Biochemist: The target is a RiboL-PSP-HEPN domain-containing protein from the pseudomallei group, possibly just one domain of it.

Target sequence: MTDRRSHHDDDLLSLIDELEAESRAIDARMSHLDALVSWHDFLIFEAENLAKLQRSLADIREQSGQIPHAPHDVRRFRLGLLWMGAVAAYEGAMHELFVNTLRVESLRAKALDRLRQLIRDGASPHRDIKTADAQSVTRWFTLTTIADPLVAAKRFDTLYGIATITPDPAWCRRVLGIRNAFAHRNGIGVDIREEALHELIDRLDDLASEFHSAFLHEAGKLTET

Starting minibinder: MSRESKSLGERIRDEIKAVEYLAGRRRILQILQSDLSVDEVIEVLEELKAAGVDPEIADLEEQVIDYLRADDGESLRRYRRRR

Predicted structure:
């Protein structure tokens, strides 16, 4: 009796067993590839989002230096417009960040799981949010403004656990209070200097960059495997 | 390029290549699991080998053909009966 016949049967059947094992694993491999692509696309879109905000803030800074020597109330009005513009640009960037995070399945799943746990524990972030689905999360962001940097940071913390990016509440109250004074009360009782606007611009840029870095760090975990 | 500087884009390209290789191997399995006769399996694998661009897949296709010819397809028939 030769080993060749017995060994030959094992050769094809052993190859088939290998192929069957690979075939069972390919779906997991495809899912990993989809995750890599989703994060890559997110990082590209978010880098463009951050760059747009930074260009807007730089443009606002440049305009503040071009305010003509004019009566105090004209300079105050123009600085008020620039203040409102900086806050609006930041709000737009945070809204775009939120939209981009929901396009990534792994981030969306994490946010829905965290929201579901909060609802289950009786700690829903809003009384009108009773179910954890993408529509409910989107509705939550439209029910209240995120122009307040504190509100925006708390929402990203709720969804993704990024509490270390939470800005000082007293600063946030001052930023929004000044914006509201100009938007609704013609800036009554508020006198903004160019230096204060520049400090706002610098801090908003820092906050947005911190969010970008946090999500870049999360993406890095996928490239380490 | 440093081995520690592989970007996410480079990871994606590497993963695409790996998935394409595994898909080529899965196709061979699907042909072996088909209702085709042993002679028809050999004919299809010869056609795929001639049309293919991946030399590792072509080598595997040839190896399977060689196995099928060596025992006149008996191992494949046994495999299909036990499925």
């Amino acid at each position: 009796m030769t080993d060749r016949r017995s060994h030959h049967d094992d050769d094809l059947l052993s190859l088939i067993d290998e192929l069957e094992a690979e075939s069972r694993a390919i779906d997991a491999r495809m899912s990993h590839l989809d995750a890599l692509v989703s994060w890559h696309d997110f990082l590209i879109f978010e880098a463009e989002n951050l760059a747009k905000l930074q260009r807007s803030l730089a443009d606002i800074r440049e305009q503040s230096g071009q305010i003509p020597h004019a009566p105090h109330d004209v300079r105050r009005f123009r600085l008020g417009l620039l203040w409102m513009g900086a806050v609006a640009a930041y709000e737009g960037a945070m809204h775009e960040l939120f939209v981009n995070t929901l396009r990534v399945e792994s981030l969306r799943a994490k946010a829905l799981d965290r929201l579901r746990q909060l609802i289950r524990d009786g700690a829903s972030p809003h009384r009108d949010i009773k179910t954890a689905d993408a529509q409910s999360v989107t509705r939550w962001f439209t029910l209240t403004t995120i122009a307040d940097p504190l509100v925006a940071a708390k929402r990203f913390d709720t969804l993704y656990g990024i509490a270390t990016i939470t800005p000082d509440p007293a600063w946030c109250r001052r930023v929004l209070g000044i914006r509201n004074a100009f938007a609704h009360r013609n800036g009554i009782g508020v006198d903004i200097r160019e230096e204060a606007l520049h400090e706002l611009i610098d801090r908003l840029d820092d906050l947005a960059s911190e969010f970008h870095s946090a999500f870049l760090h999360e993406a890095g975990k996928l490239t380490e495997t | 390029m440093s081995r520690e500087s592989k970007s996410l884009g480079e990871r994606i390209r590497d993963e695409i290549k790996a998935v394409e290789y595994l898909a080529g191997r899965r196709r061979i399995l699907q042909i072996l699991q088909s209702d085709l006769s042993v002679d028809e399996v050999i004919e299809v694998l010869e056609e795929l080998k001639a049309a293919g661009v991946d030399p590792e897949i072509a080598d595997l296709e040839e190896q399977v053909i060689d196995y099928l010819r060596a025992d006149d397809g008996e191992s494949l028939r046994r495999y299909r009966r036990r499925r």

Structural biologist: The structures and binding changes we discuss are a model's predictions, not experimental observations.

Biochemist: Binder Asp71, in helix 3, sits near the like-charged Asp9 of the target. What does Asp71Asn do?

Structural biologist: The predicted effect is neutral, so the starting design remains our reference. Asn71 removes the repulsion and hydrogen-bonds to Asp9, while binder Glu15 loses touch with target Leu36. The local improvement apparently counts for little overall.

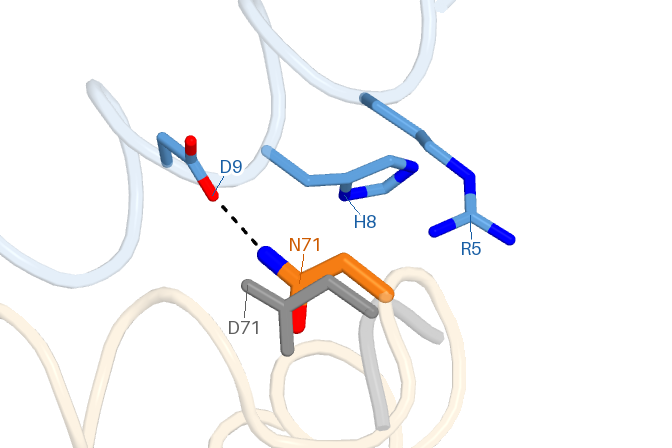
Asp71Asn near target Arg5, His8 and Asp9, with the old side chain gray, the new one orange and target residues blue. Throughout, dashed lines are the polar contacts of just the one model drawn; the text goes by what most predictions agree on, which may be fewer bonds.

Biochemist: In the same helix, Val64 only grazes target Leu15. How about Val64Met?

Structural biologist: It is predicted to bind about as well, and the reference stays. The longer methionine reaches target Leu12 and Leu15, but this added nonpolar contact brings no clear gain.

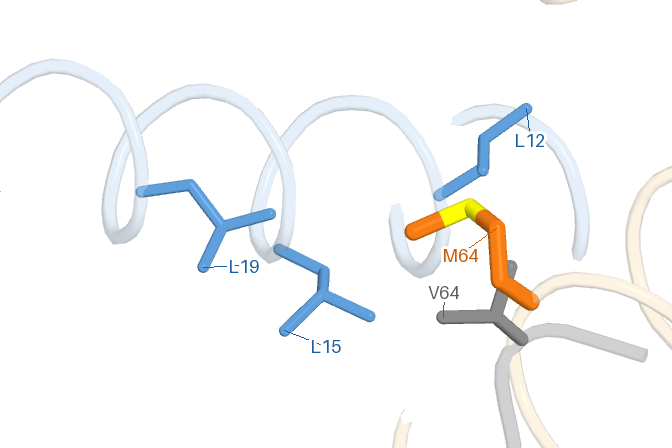
Val64Met beside target Leu12, Leu15 and Leu19.

Biochemist: Binder Leu60 rests against target Leu15. What happens with Leu60Ile?

Structural biologist: Predicted binding is essentially unchanged, and we keep leucine. Isoleucine, which branches nearer the backbone, hardly reaches Leu15. Binder Tyr67 also loses Leu15, and binder Arg82 loses its salt bridge to target Asp17, suggesting that these contacts have some slack.

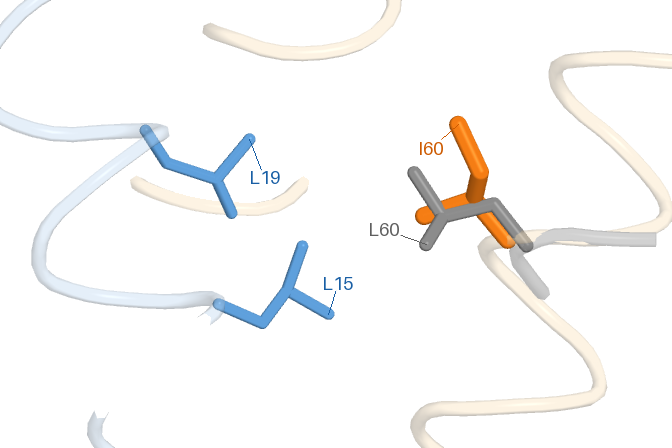
Leu60Ile with target Leu15 and Leu19.

Biochemist: Take Glu15Lys/Ser75Met. In helix 1, Glu15 forms a salt bridge with target Arg29 and lies against Leu33 and Leu36. In helix 4, Ser75 hydrogen-bonds to target Asp9 and touches Leu12.

Structural biologist: This mutant is predicted to bind worse and is set aside. Lys15 meets target Leu36 and Thr223, and Met75 meets target Leu12 and Leu13, but both polar links are gone. Binder Leu8 also leaves target Leu36, Trp39 and His40 for Leu43, Leu216 and Ala219. Reversing the charge beside Arg29 is a plausible cause, though either mutation could contribute.

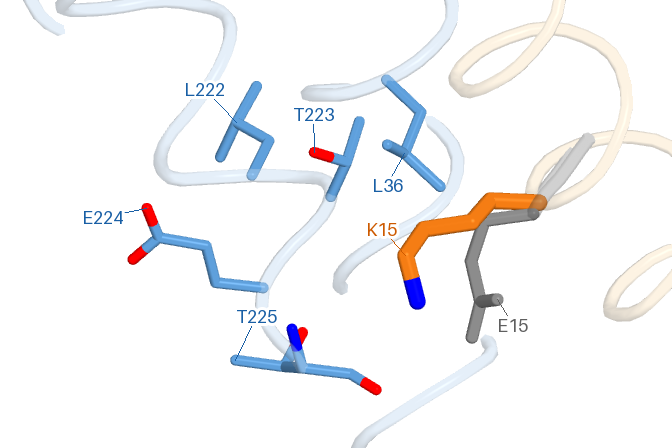
Glu15Lys, with the old binder laid onto the new pose, near target Leu36, Leu222, Thr223, Glu224 and Thr225.

Biochemist: And Arg11Leu/Glu15Pro? Binder Arg11 leans on target Thr223, and Glu15 again starts out paired with target Arg29.

Structural biologist: The predicted effect is strongly negative, so the reference stands. The model cannot place the binder reliably, leaving no new contacts to interpret. Proline lacks a backbone amide hydrogen and may disrupt helix 1, besides removing the salt bridge, but its effect cannot be separated from the leucine's.

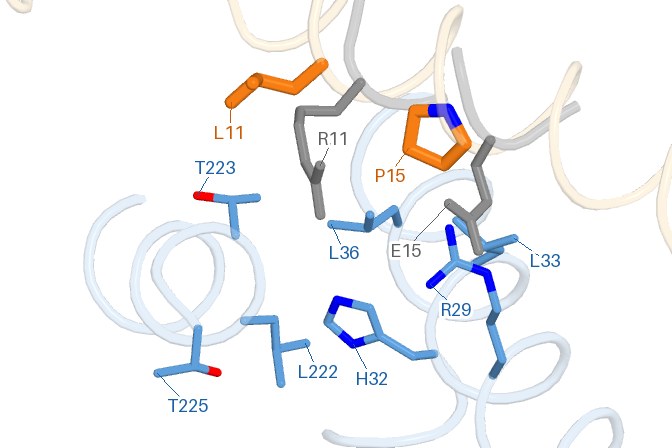
Arg11Leu/Glu15Pro with target Arg29, His32, Leu33, Leu36 and Thr223 among the residues drawn.

Biochemist: Binder Asp66, in helix 3, has no consistent partner on the target. What about Asp66Asn?

Structural biologist: It is predicted to be neutral and is not kept. Asn66 finds no partner either, which probably explains the indifference, although binder Glu15 loses its packing against target Arg29 and the bridge from binder Arg82 to target Asp17 disappears.

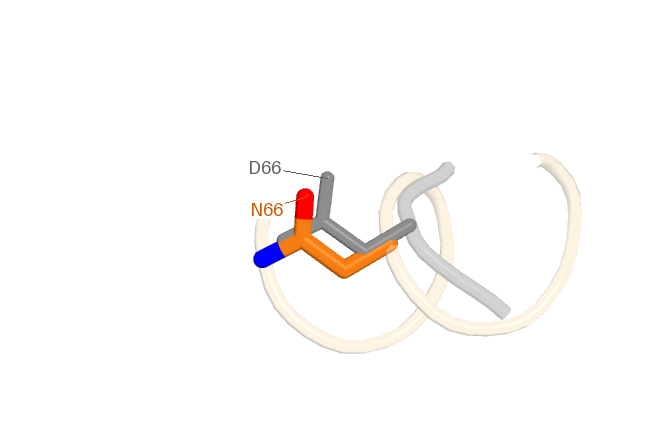
Asp66Asn, with no target residue near enough to be drawn.

Biochemist: How does Arg11His fare, replacing the arginine that touches target Thr223?

Structural biologist: It is predicted to bind better and becomes the reference. His11 still touches Thr223. Elsewhere, binder Tyr79 loses target Leu13, the Arg82 bridge goes, and binder Arg78 approaches the like-charged target Arg5. None of that explains the gain. Perhaps a compact, mostly uncharged ring suits this spot better than a long cation.

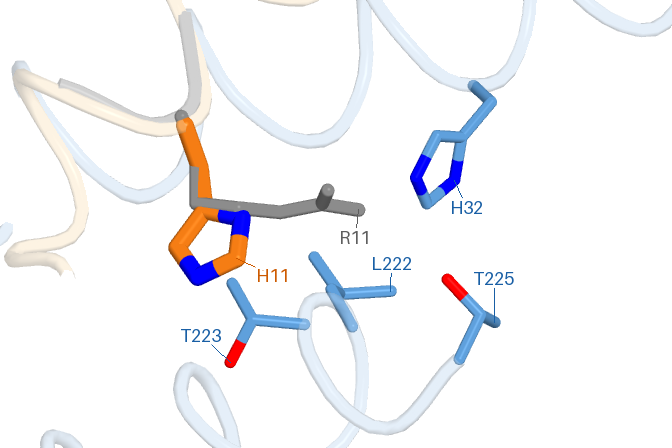
Arg11His near target His32, Leu222, Thr223 and Thr225.

Biochemist: One helical turn away, binder Leu8 nestles against target Leu36, Trp39 and His40. What does Leu8Asn do?

Structural biologist: The mutation is predicted to be deleterious, so leucine stays. Asn8 only brushes target His40, Leu43 and Thr223, and binder His11 loses Thr223. A small polar amide is probably a poor cover for this largely hydrophobic patch.

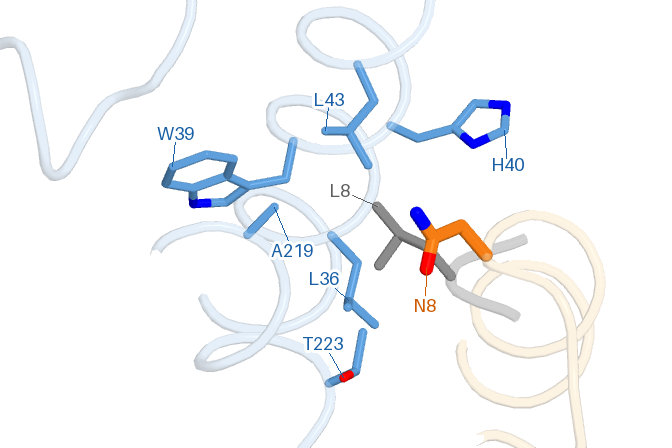
Leu8Asn among target Leu36, Trp39, His40, Leu43, Ala219 and Thr223.

Biochemist: Now Ile16Thr/Glu74Ala. Binder Ile16 contacts target Leu33, while Glu74, in helix 4, makes no lasting contact with the target.

Structural biologist: The predicted effect is positive, and both mutations enter the reference. Thr16 only skims Leu33, Ala74 has no partner, and binder Tyr79 regains target Leu13. Alanine favors helices, and removing a negative charge may help against this acidic stretch of the target, but neither mutation can be credited alone.

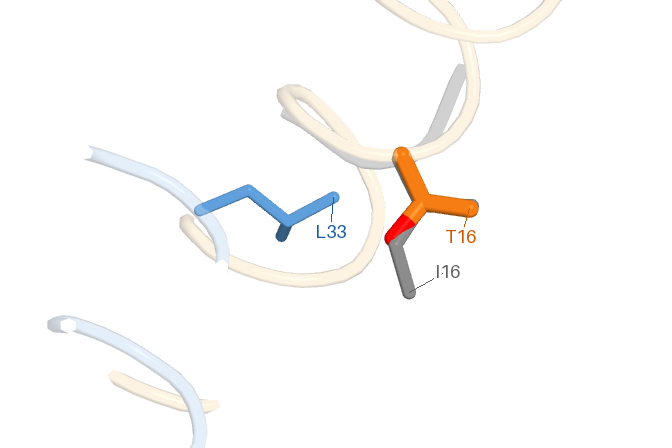
Ile16Thr beside target Leu33.

Biochemist: Binder Asp71 still faces target Asp9. What if the charge is reversed, with Asp71Lys?

Structural biologist: Predicted binding hardly moves, and the reference is unchanged. Lys71 forms a salt bridge with Asp9 and touches target His8, while binder Tyr79 loses target Leu13 again. Acid, amide and base all fare similarly here, possibly because water screens charges at this edge of the site.

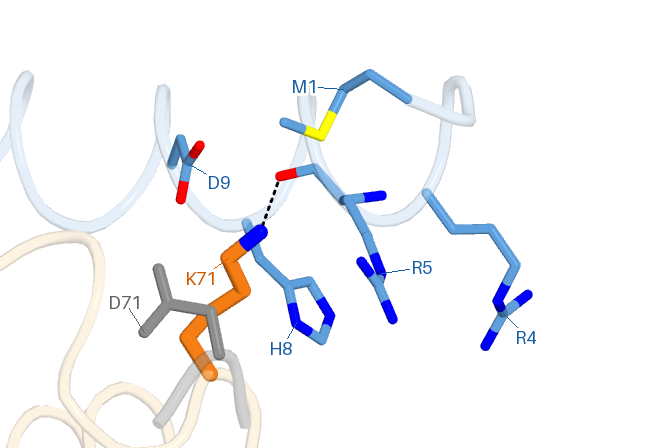
Asp71Lys near target Arg4, Arg5, His8 and Asp9.

Biochemist: What about Ala18Met/Val19Ile in helix 1? Ala18 scarcely reaches target Arg29, and Val19 sits against target Arg29, Met30 and Leu33.

Structural biologist: The pair is predicted to be beneficial and is carried forward. Met18 now lies against Arg29, and Ile19 keeps the valine's partners with a slightly larger side chain. Together they likely bury more nonpolar surface, including the arginine's aliphatic stem, though their separate shares are unknown.

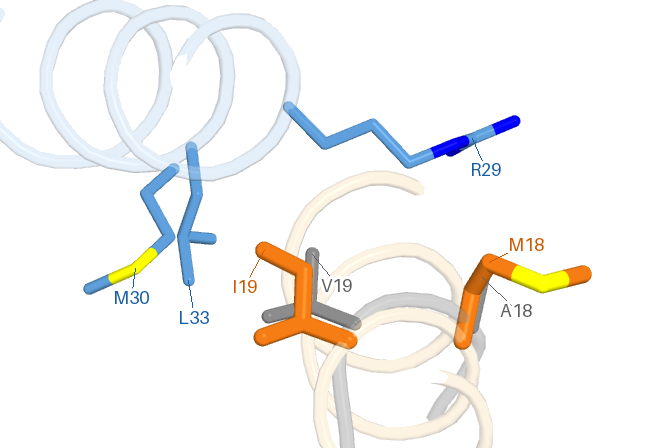
Ala18Met/Val19Ile against target Arg29, Met30 and Leu33.

Biochemist: Then Ile19Lys/Leu76Phe. Ile19 has those same partners, and binder Leu76, in helix 4, lightly touches target Leu12.

Structural biologist: This mutant is predicted to bind far worse, and we drop it. Lys19 keeps Met30 and Leu33 but loses Arg29. Phe76 still only grazes Leu12, and binder Tyr79 loses its packing against target Glu20. A positive charge on a hydrophobic patch beside an arginine is the likely problem, although the bulky phenylalanine could also disturb the binder.

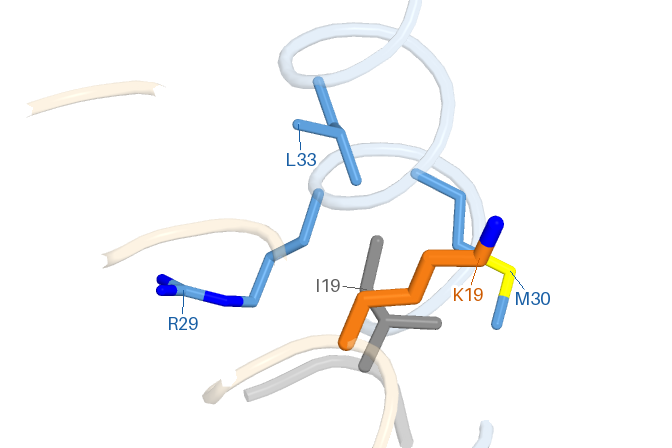
Ile19Lys with target Arg29, Met30 and Leu33.

Biochemist: How does Arg3Asn/Tyr67Arg compare? Binder Arg3 is in a loop with no stable target contact, and Tyr67, in helix 3, covers target Asp11, Leu12 and Leu15.

Structural biologist: The predicted effect is neutral, so neither is adopted. Asn3 stays unengaged. Arg67 gives up Leu15 but keeps Asp11 and Leu12 and hydrogen-bonds to the Asp11 backbone, perhaps an even trade of packing for a polar bond.

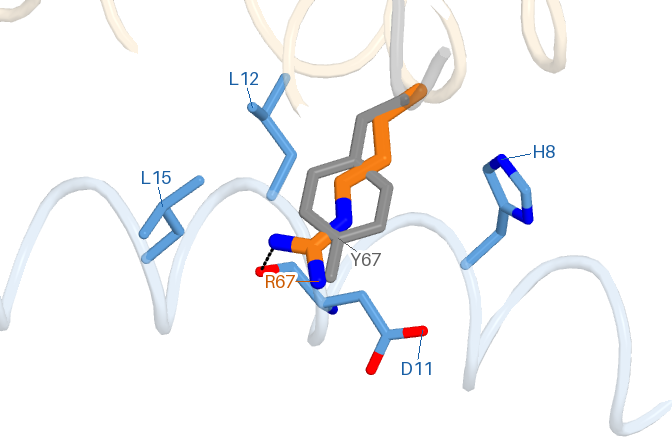
Tyr67Arg near target His8, Asp11, Leu12 and Leu15.

Biochemist: And Tyr67Phe, which leaves a ring over those target residues but removes the hydroxyl?

Structural biologist: It is predicted to bind much like the reference, which keeps its tyrosine. Phe67 retains the same partners and adds target Asp10, so the hydroxyl appears dispensable.

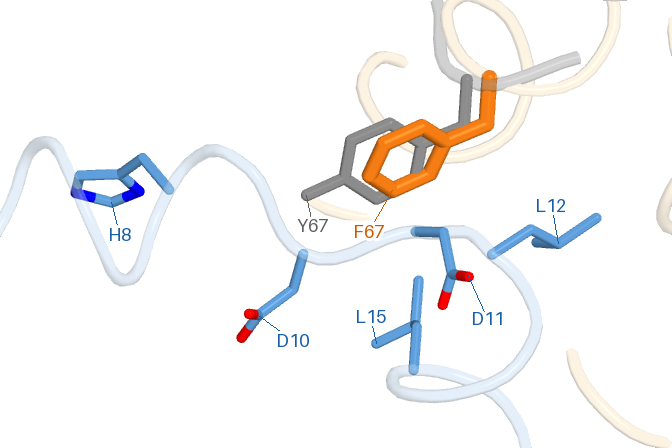
Tyr67Phe with target His8, Asp10, Asp11, Leu12 and Leu15.

Biochemist: Consider Ile12Thr/Arg26His, both in helix 1. Ile12 fits against target Leu33, Leu36, Val37 and His40. Arg26 lies on target Ile26 and hydrogen-bonds to the side chain and backbone of target Ser23.

Structural biologist: The pair is predicted to be strongly deleterious and is not kept. The binder shifts position: Thr12 has no persistent contact, His26 just brushes Ser23, and binder Leu8 loses target Leu36, Trp39 and His40. Weakening a hydrophobic anchor and a polar one together probably unseats the helix, but we cannot say which matters more.

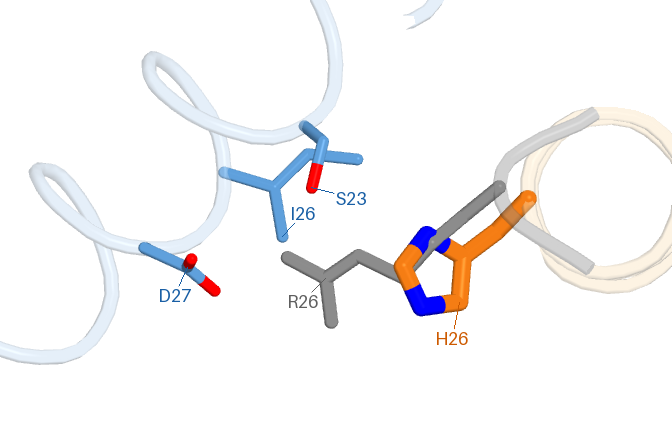
Arg26His near target Ser23, Ile26 and Asp27.

Biochemist: Which design comes out best overall?

Structural biologist: The one carrying Arg11His/Ile16Thr/Ala18Met/Val19Ile/Glu74Ala. It is predicted to bind far better than the starting design, with a confidently modelled interface.

Its sequence is: MSRESKSLGEHIRDETKMIEYLAGRRRILQILQSDLSVDEVIEVLEELKAAGVDPEIADLEEQVIDYLRADDGASLRRYRRRR

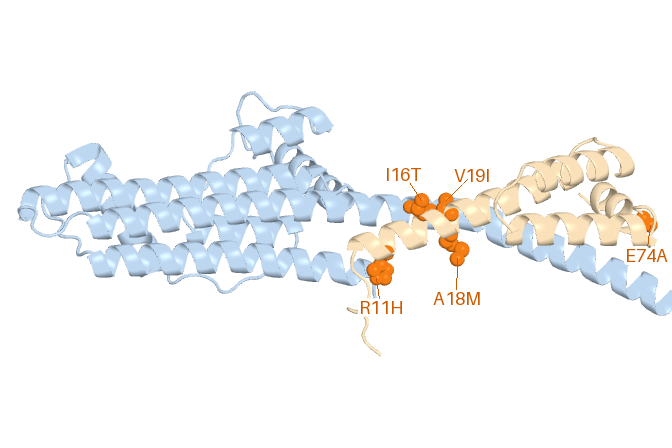
The whole final complex, with the target pale blue, the binder pale orange and side chains that differ from the start as orange spheres.

Biochemist: So what does this target want from a binder?

Structural biologist: The predictions favor nonpolar side chains along helix 1: Leu8 and Ile12 on the patch around target Leu36 and His40, and Met18 and Ile19 around target Arg29, Met30 and Leu33. They also favor histidine over arginine at position 11, and Thr16 together with Ala74. Polar links accompany the packing, from binder Glu15 to target Arg29, binder Arg26 to target Ser23, and binder Arg25 to target Glu18 and Glu22. Binder Leu22, Leu29, Leu32 and Tyr79 extend the hydrophobic face, although they, like Arg25, are never varied here.

Helix 3 looks tolerant, with no predicted gain from the substitutions at 60, 64, 66, 67 or 71. The predictions argue against a small polar residue at position 8. Less certainly, because these mutations come in pairs, they argue against lysine at 15 or 19, proline within helix 1, and shortening Ile12 and Arg26.